Mutating a minibinder against thioredoxin

The target was thioredoxin: MNKIIELTDENFEEKVLKSKSLTLVDFWAQWCNPCKILAPILEEISQEYSNKIIICKLNIEENPKTAPMYSIRSIPTLLLFHNGEVLATKVGAASKLELKEFLNENMN

The starting minibinder was: SDEAEKDFRAFQLLVEFKEEFGPEGARVAERLRREMEENADDPEAFRRIREEARRAYERLARRQ

Folding the sequences together gives this model.
Amino acid sequence: MNKIIELTDENFEEKVLKSKSLTLVDFWAQWCNPCKILAPILEEISQEYSNKIIICKLNIEENPKTAPMYSIRSIPTLLLFHNGEVLATKVGAASKLELKEFLNENMN
Amino acid sequence: SDEAEKDFRAFQLLVEFKEEFGPEGARVAERLRREMEENADDPEAFRRIREEARRAYERLARRQ
């Protein structure tokens, strides 16, 4: 079963930084309409990439400490992590095609 | 993207309300946060809320 993982400020290190898998983190908030449009696209991607990429989301209203650590300046912002480091960043809403291109360019 | 950055900065300002102005700041921040959520699909209303947040911050800061 492939699910989008709900992150908190408290589990971010364990779920993202200590993961050996490529891990995509979606920074979002309830007040952010483009974030809500992106959410169903991420659900589709999670199924298509289920053995390749872990997809997580972090609500910045409920978890205010993590986004400042990564210099997030707007949402949605997607950070792609590998071995505890940010491999790539995608700022702003994206189509499914754009997301697949972003992921495919950074897989390896 | 300029609007998204302004929206994000307004949100950051609400966090600072709670840190800097105690219970009064927290009450103002929570009200404005709810207004942002309720008006997320109305860009003009959202811009007015951003300005209200800036004015509220300045007002509270002057009272220190």
């Amino acid at each position: 079963m492939n699910k989008i993982i709900e992150l908190t400020d408290e589990n971010f290190e364990e779920k993202v930084l200590k993961s050996k898998s490529l891990t995509l983190v979606d920074f979002w908030a309830q007040w952010c309409n483009p974030c809500k449009i992106l959410a169903p696209i991420l659900e589709e991607i999670s199924q298509e990439y289920s053995n390749k990429i872990i997809i997580c989301k972090l609500n910045i209203e409920e978890n205010p400490k993590t986004a400042p650590m990564y210099s997030i300046r707007s949402i949605p912002t997607l950070l792609l992590f590998h071995n505890g480091e940010v491999l790539a960043t995608k700022v702003g809403a994206a189509s499914k095609l754009e997301l697949k291109e972003f992921l495919n360019e950074n897989m390896n | 993207s300029d609007e998204a950055e302004k929206d994000f900065r307004a949100f950051q300002l609400l966090v600072e309300f709670k840190e800097e102005f105690g219970p009064e700041g927290a009450r103002v921040a929570e009200r404005l946060r709810r207004e942002m959520e309720e008006n997320a699909d109305d860009p003009e209303a959202f811009r007015r809320i951003r300005e209200e947040a800036r004015r509220a911050y300045e007002r509270l800061a002057r009272r220190q």

All structures here were computer models, and each effect on binding was predicted from those models rather than measured.

The first design made the mutations F11L and F46L in the starting binder, and its predicted affinity was far lower. Binder F11, in helix 1, had rested against the target's W31, I60 and E61, while F46, in helix 3, also met W31. Leucine is hydrophobic but lacks a flat ring to lay against tryptophan. The variant could not be placed reliably on the target, so the cause remained unclear.

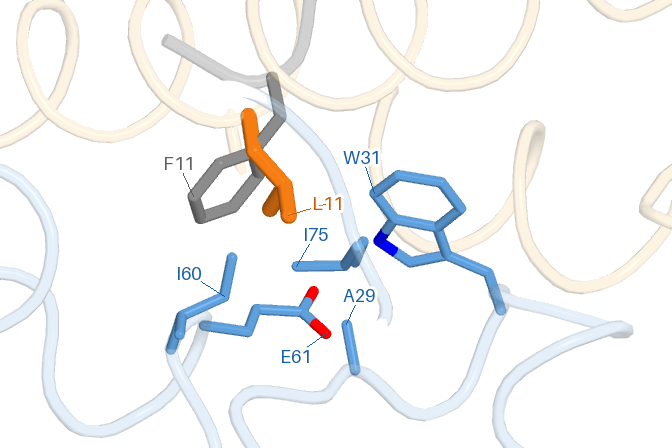
F11L near target W31, I60 and E61, with the old side chain in gray, the new one in orange and target residues in blue. These views use one predicted model apiece and draw its polar contacts as dashes; the text goes by what most predictions agree on, which may be fewer bonds.

Pairing E5Y with F11Y also scored far below the starting binder, which stayed the template, the best design so far and the base for further mutations. Binder E5 had only grazed target R73 and S74. At position 11, tyrosine added a hydroxyl that may have been hard to bury near target W31 and I60, but there was no trustworthy model of the complex to check this.

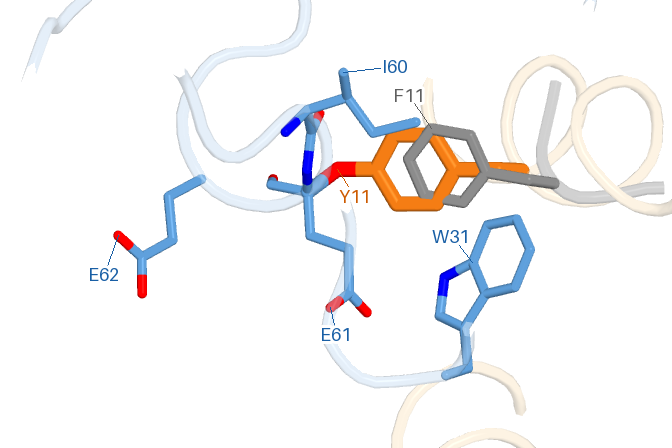
F11Y beside target W31, I60, E61 and E62.

With D7N and F46M, computed binding went up. Binder D7 had hardly reached target W31, whereas N7 packed against it, and binder F8 gained a contact with the same ring. M46 made less contact with W31 than F46 had. A neutral amide may sit beside tryptophan more easily than a charged carboxylate, though the effects of the mutations could not be separated. Both were carried forward in the new template.

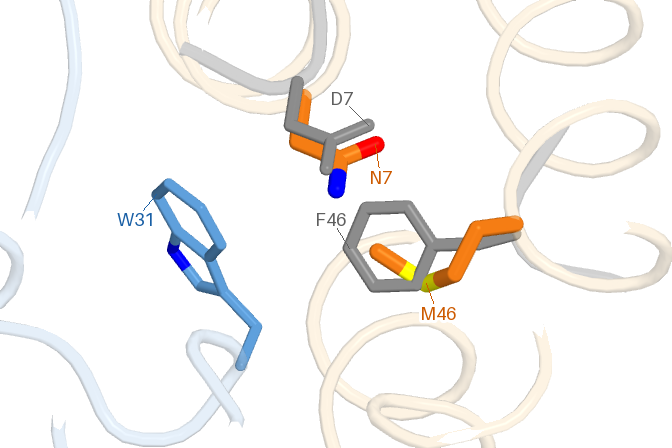
D7N and F46M around target W31.

F8N and E37I together were predicted to impair binding severely. Binder F8 had nestled among target W31, I60 and the loop from I72 to I75, while E37, in helix 2, lay against target Q30. No dependable binding mode emerged. A small, polar asparagine was probably a poor replacement for a ring among those isoleucines, although E37I may have contributed.

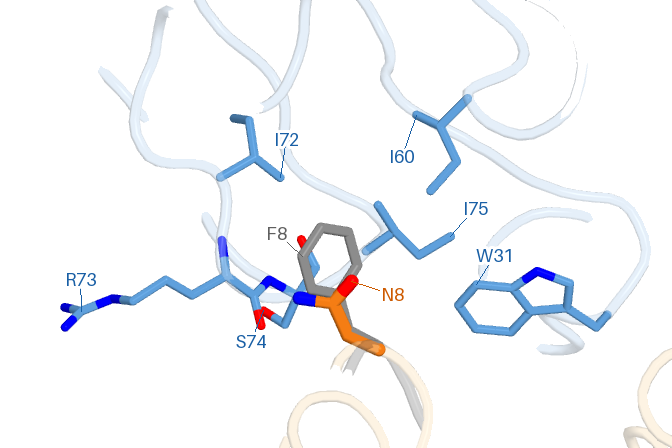
F8N, overlaid on the earlier design's pose, with target W31, I60 and I72 to I75.

The next design, F8I with D41T, scored far below the template. Binder D41, in a loop, had only brushed target N33, so F8 had much more contact to lose. Isoleucine kept position 8 hydrophobic, which hinted that shape mattered there too, but the new complex was too uncertain to interpret.

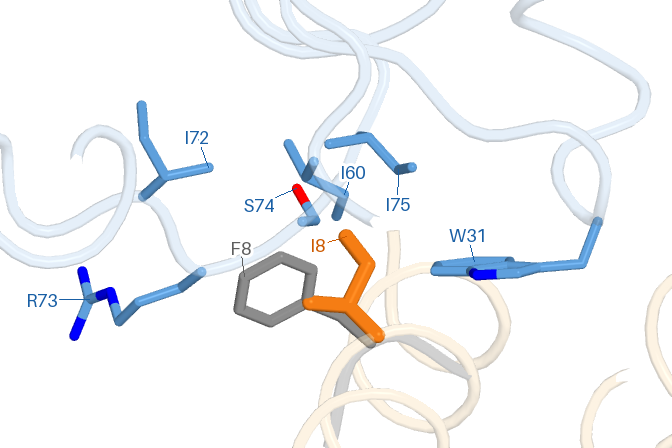
F8I, superimposed on the earlier design's pose, among target W31, I60 and I72 to I75.

Predicted affinity was lower for F11A with E37H. Binder A11 still reached target W31 and I60 but lost E61, and H37 lay against target Q30 as the glutamate had. Elsewhere, binder A4 formed a backbone hydrogen bond with target I75, binder N7 met I75 too, and binder A10 met target W31, while F8 and A40 lost that tryptophan. Helix 1 seemed to settle differently around the small alanine, perhaps making up for part of the missing ring.

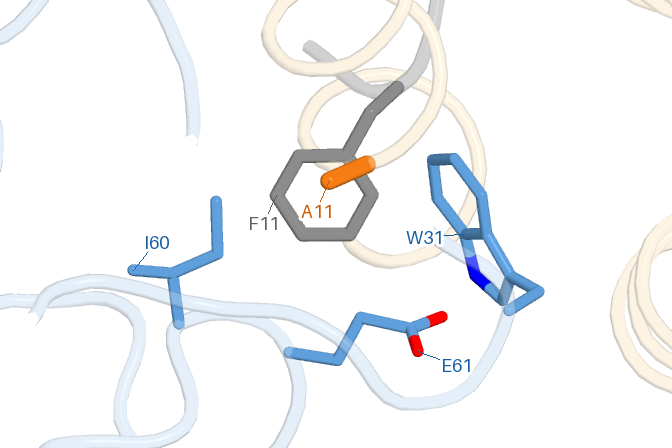
F11A facing target W31, I60 and E61.

When N7H was combined with F8M, computed binding fell steeply. In the template, N7 had leaned on target W31, and F8 had spanned W31, I60 and the I72 to I75 loop. Flexible methionine may have filled that space less well than a rigid ring, and histidine may have crowded W31. Without a reliable placement of the variant, both ideas stayed tentative.

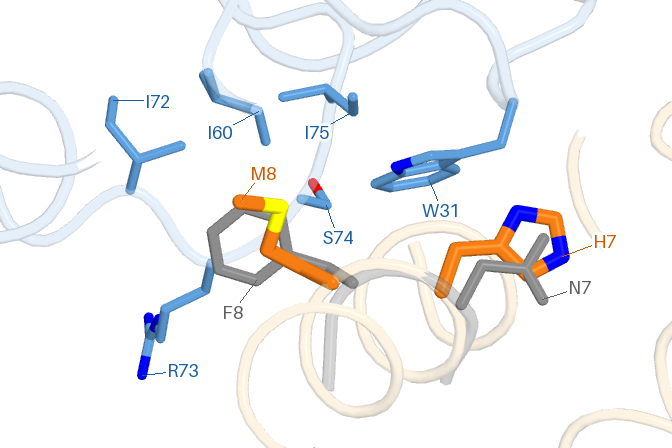
F8M and N7H, overlaid on the earlier design's pose, near target W31, I60 and I72 to I75.

E37V and A40G were predicted to improve binding, and this design became the template. Binder V37 kept the contact with target Q30 and added W31. G40 only skimmed target W31 and N33, where alanine had packed on W31. Binder D41 gained a contact with target N33, and F8 lost its contact with W31. A compact hydrophobic valine plausibly suited the tryptophan better than glutamate, while glycine may have let the binder's loop relax.

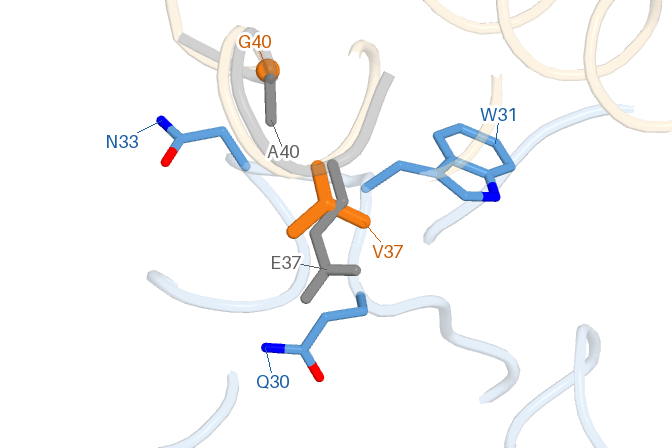
E37V and A40G beside target Q30, W31 and N33.

A design with F8W and F11W scored about level with the template and was not kept. Binder W8 retained the contacts of F8, added target W31 and hydrogen-bonded to the backbone of target I72. W11 had the same partners as F11, while binder N7 lost W31. Both sites apparently had room for a larger aromatic ring, though the added contacts brought no net predicted gain.

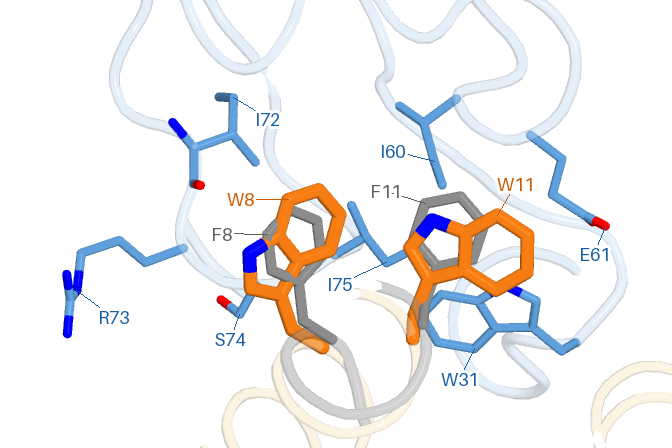
F8W and F11W against target W31, I60, E61 and I72 to I75.

For N7D with M36F, predicted affinity was much lower. Both binder positions packed on target W31 before and after, so the contacts did not explain the drop. A rigid phenylalanine in helix 2 may have fitted the tryptophan less well than methionine, or the restored charge may have played a part.

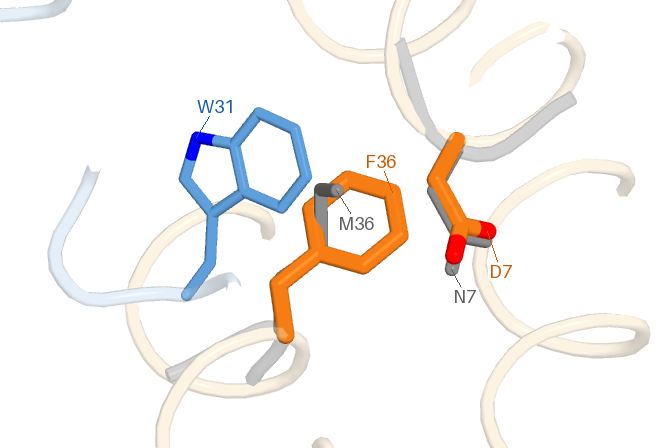
N7D and M36F next to target W31.

A4N with Q12M scored above the template. Binder Q12 had made no lasting contact, but M12 packed on target P68, and binder V15 now met target P64. N4 touched the target only lightly, at P34, S74 and I75, much as alanine had at S74 and I75, and binder D41 lost target N33. Proline rings offer nonpolar surface, so the gain may have come from extending the hydrophobic face of helix 1. Both mutations passed into the template.

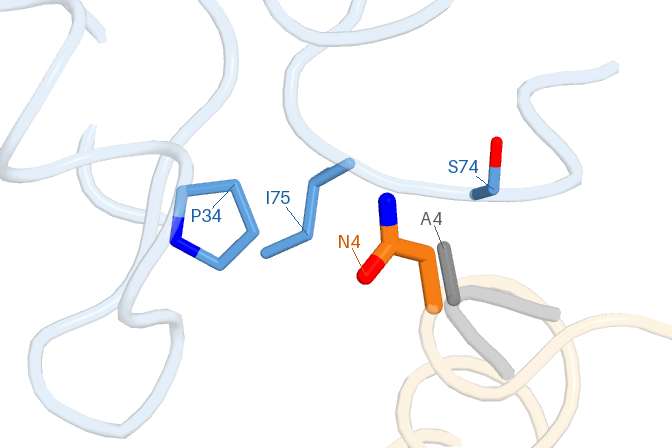
A4N near target P34, S74 and I75.

Computed binding went far down with E5W and V37F. In this template, binder E5 formed a salt bridge with target R73, whereas W5 found no stable partner. F37 kept target Q30 but left W31 for N59, E61 and E62, with a backbone hydrogen bond to E61. The binder shifted: its N4 met target C32 and hydrogen-bonded to the I75 backbone, and its F8 gained W31, but its F11 lost W31 and E61 and its V15 lost P64. The new contacts apparently could not repay the lost salt bridge and packing.

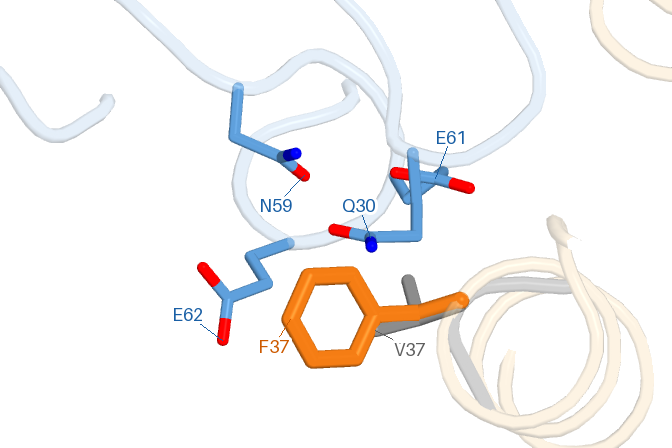
V37F with target Q30, N59, E61 and E62, the old binder overlaid on the new pose.

F8L and G40Y were predicted to impair binding greatly, and the variant had no convincing position on the target. Leucine may have failed to cover target I60 and I72 to I75 as binder F8 had. Tyrosine also brought bulk to a binder loop where glycine had just grazed target W31 and N33, so either mutation could have been responsible.

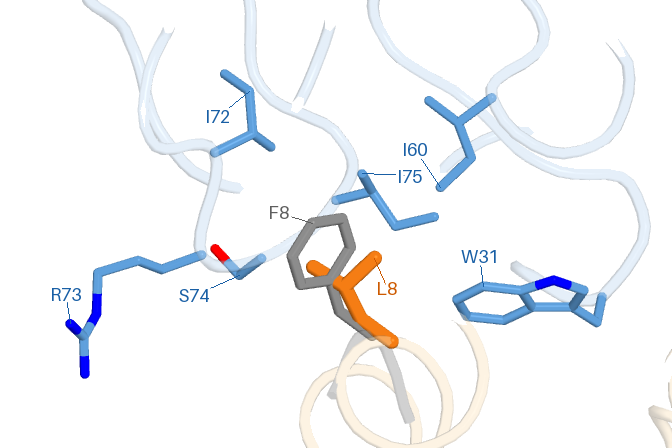
F8L among target W31, I60 and I72 to I75.

The reversions N4A and N7D left predicted affinity about unchanged, and the template stayed as it was. Binder A4 brushed target S74 and I75, losing only a faint touch on P34, and D7 packed on target W31 as N7 had. Unless their effects cancelled, neither asparagine mattered much here. That pointed indirectly to their earlier partners, including Q12M for its design's gain and M36F for its design's loss.

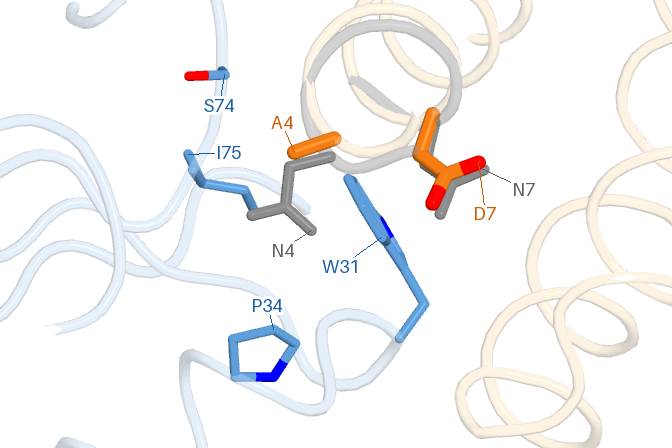
N4A and N7D with target W31, P34, S74 and I75.

The design carrying F11L and V15L scored far below the template. Binder L11 still met target W31, I60 and E61, and L15 still met target P64. Binder N4 gained a hydrogen bond to the backbone of target I75, but M12 came away from target P68. Leucine at 11 may have touched the same residues less snugly than a ring, or the larger residue at 15 may have lifted that part of the helix.

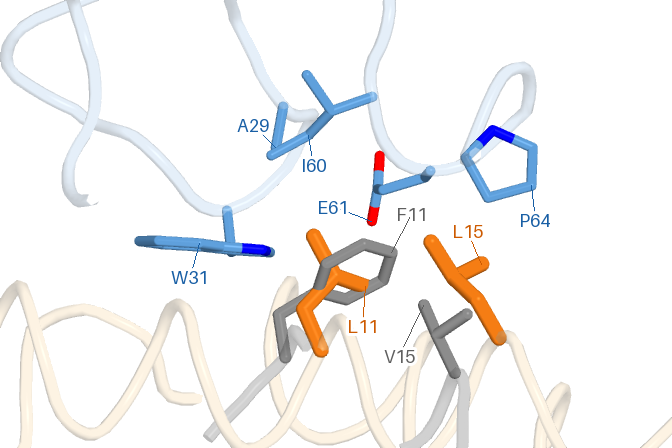
F11L and V15L beside target W31, I60, E61 and P64.

With M12R and V37R, predicted affinity was far lower. Binder R12 only grazed target P64 and P68, where methionine had packed on P68. R37 gave up target Q30 and W31 for a salt bridge with E61. Binder N4 gained target C32 and a hydrogen bond to the I75 backbone, and F8 gained W31. Even with these additions, a new charge pair seemed a poor trade for nonpolar packing.

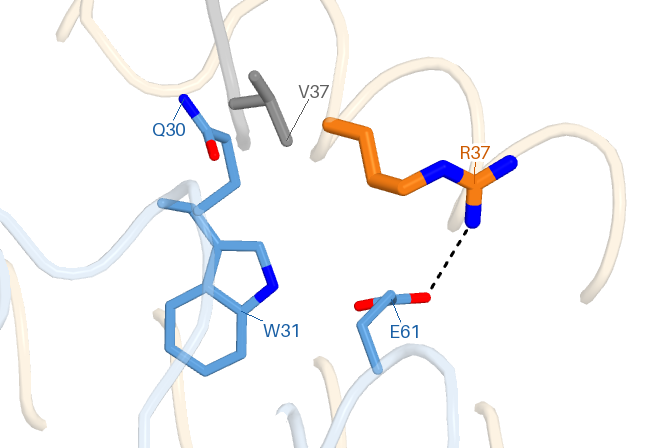
V37R near target Q30, W31 and E61.

Computed binding went down for N7D with R33M. Binder D7 stayed against target W31, but M33 made no steady contact, whereas binder R33 had packed on target E61 and formed a salt bridge with it. Since N7D had been tolerated alongside N4A, the missing salt bridge was the likelier cause.

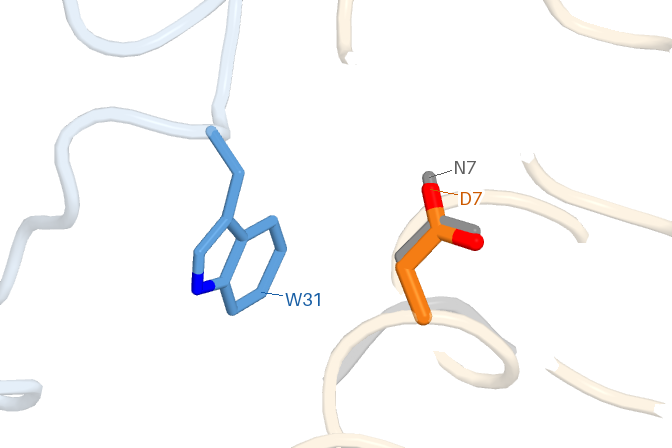
N7D against target W31.

E5Y with V37A was predicted to impair binding heavily. Binder Y5 lost the salt bridge to target R73, and A37 moved from target Q30 and W31 to E61. The shift seen with E5W and V37F recurred: binder N4 gained target C32 and the I75 backbone, and F8 gained W31, while F11 lost W31 and E61 and V15 lost P64. Both designs replaced E5 and V37 together, so either residue might have been holding the binder in place.

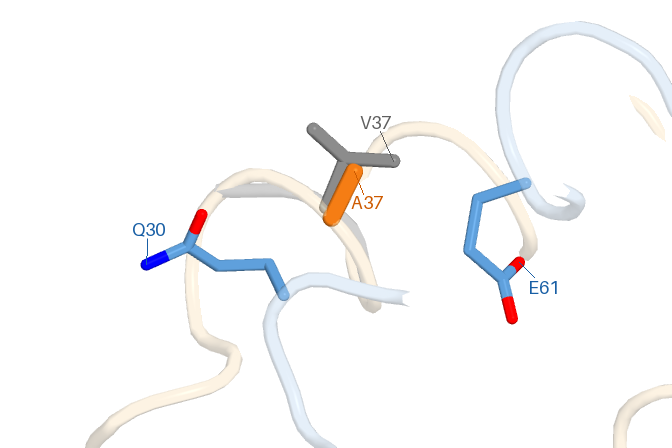
V37A with target Q30 and E61, the old binder superimposed on the new pose.

The best design overall was the template carrying A4N, D7N, Q12M, E37V, A40G and F46M. It scored far above the starting binder, and its interface was modelled with confidence. Its sequence was: SDENEKNFRAFMLLVEFKEEFGPEGARVAERLRREMVENGDDPEAMRRIREEARRAYERLARRQ

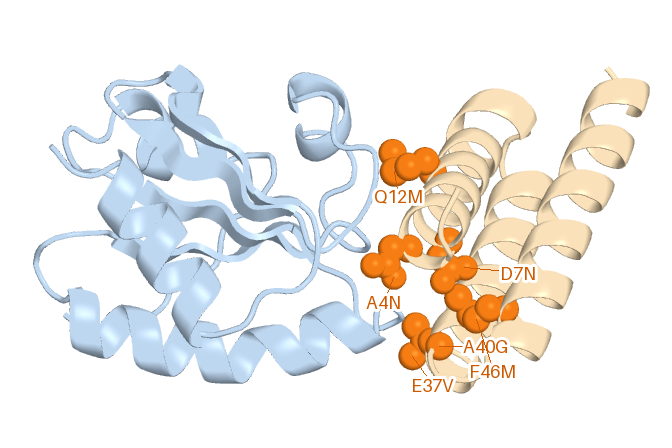
The final complex, with thioredoxin in pale blue, the binder in pale orange and the side chains changed from the start as orange spheres.

Against thioredoxin, the predictions favored aromatic rings at binder positions 8 and 11, the first against target I60 and the I72 to I75 loop, the second against target W31, I60 and E61. Phenylalanine served, and a pair of tryptophans did about as well. Around these rings, they favored moderately sized nonpolar side chains: binder M36 on target W31, V37 on target Q30 and W31, and M12 and V15 on the target prolines P68 and P64. They also favored keeping the salt bridges from binder E5 to target R73 and from binder R33 to target E61. Binder position 4 appeared to accept alanine or asparagine, and position 7 aspartate or asparagine.

The predictions disfavored designs with a nonaromatic residue at binder position 8, with leucine, alanine or tyrosine at 11, or with phenylalanine at 36. The same held for an aromatic at 5, arginine at 12, methionine at 33, and phenylalanine, arginine or alanine in place of V37. Because mutations always came in pairs, these preferences were inferences, best supported at positions 8 and 11, where the pattern held across different partner mutations.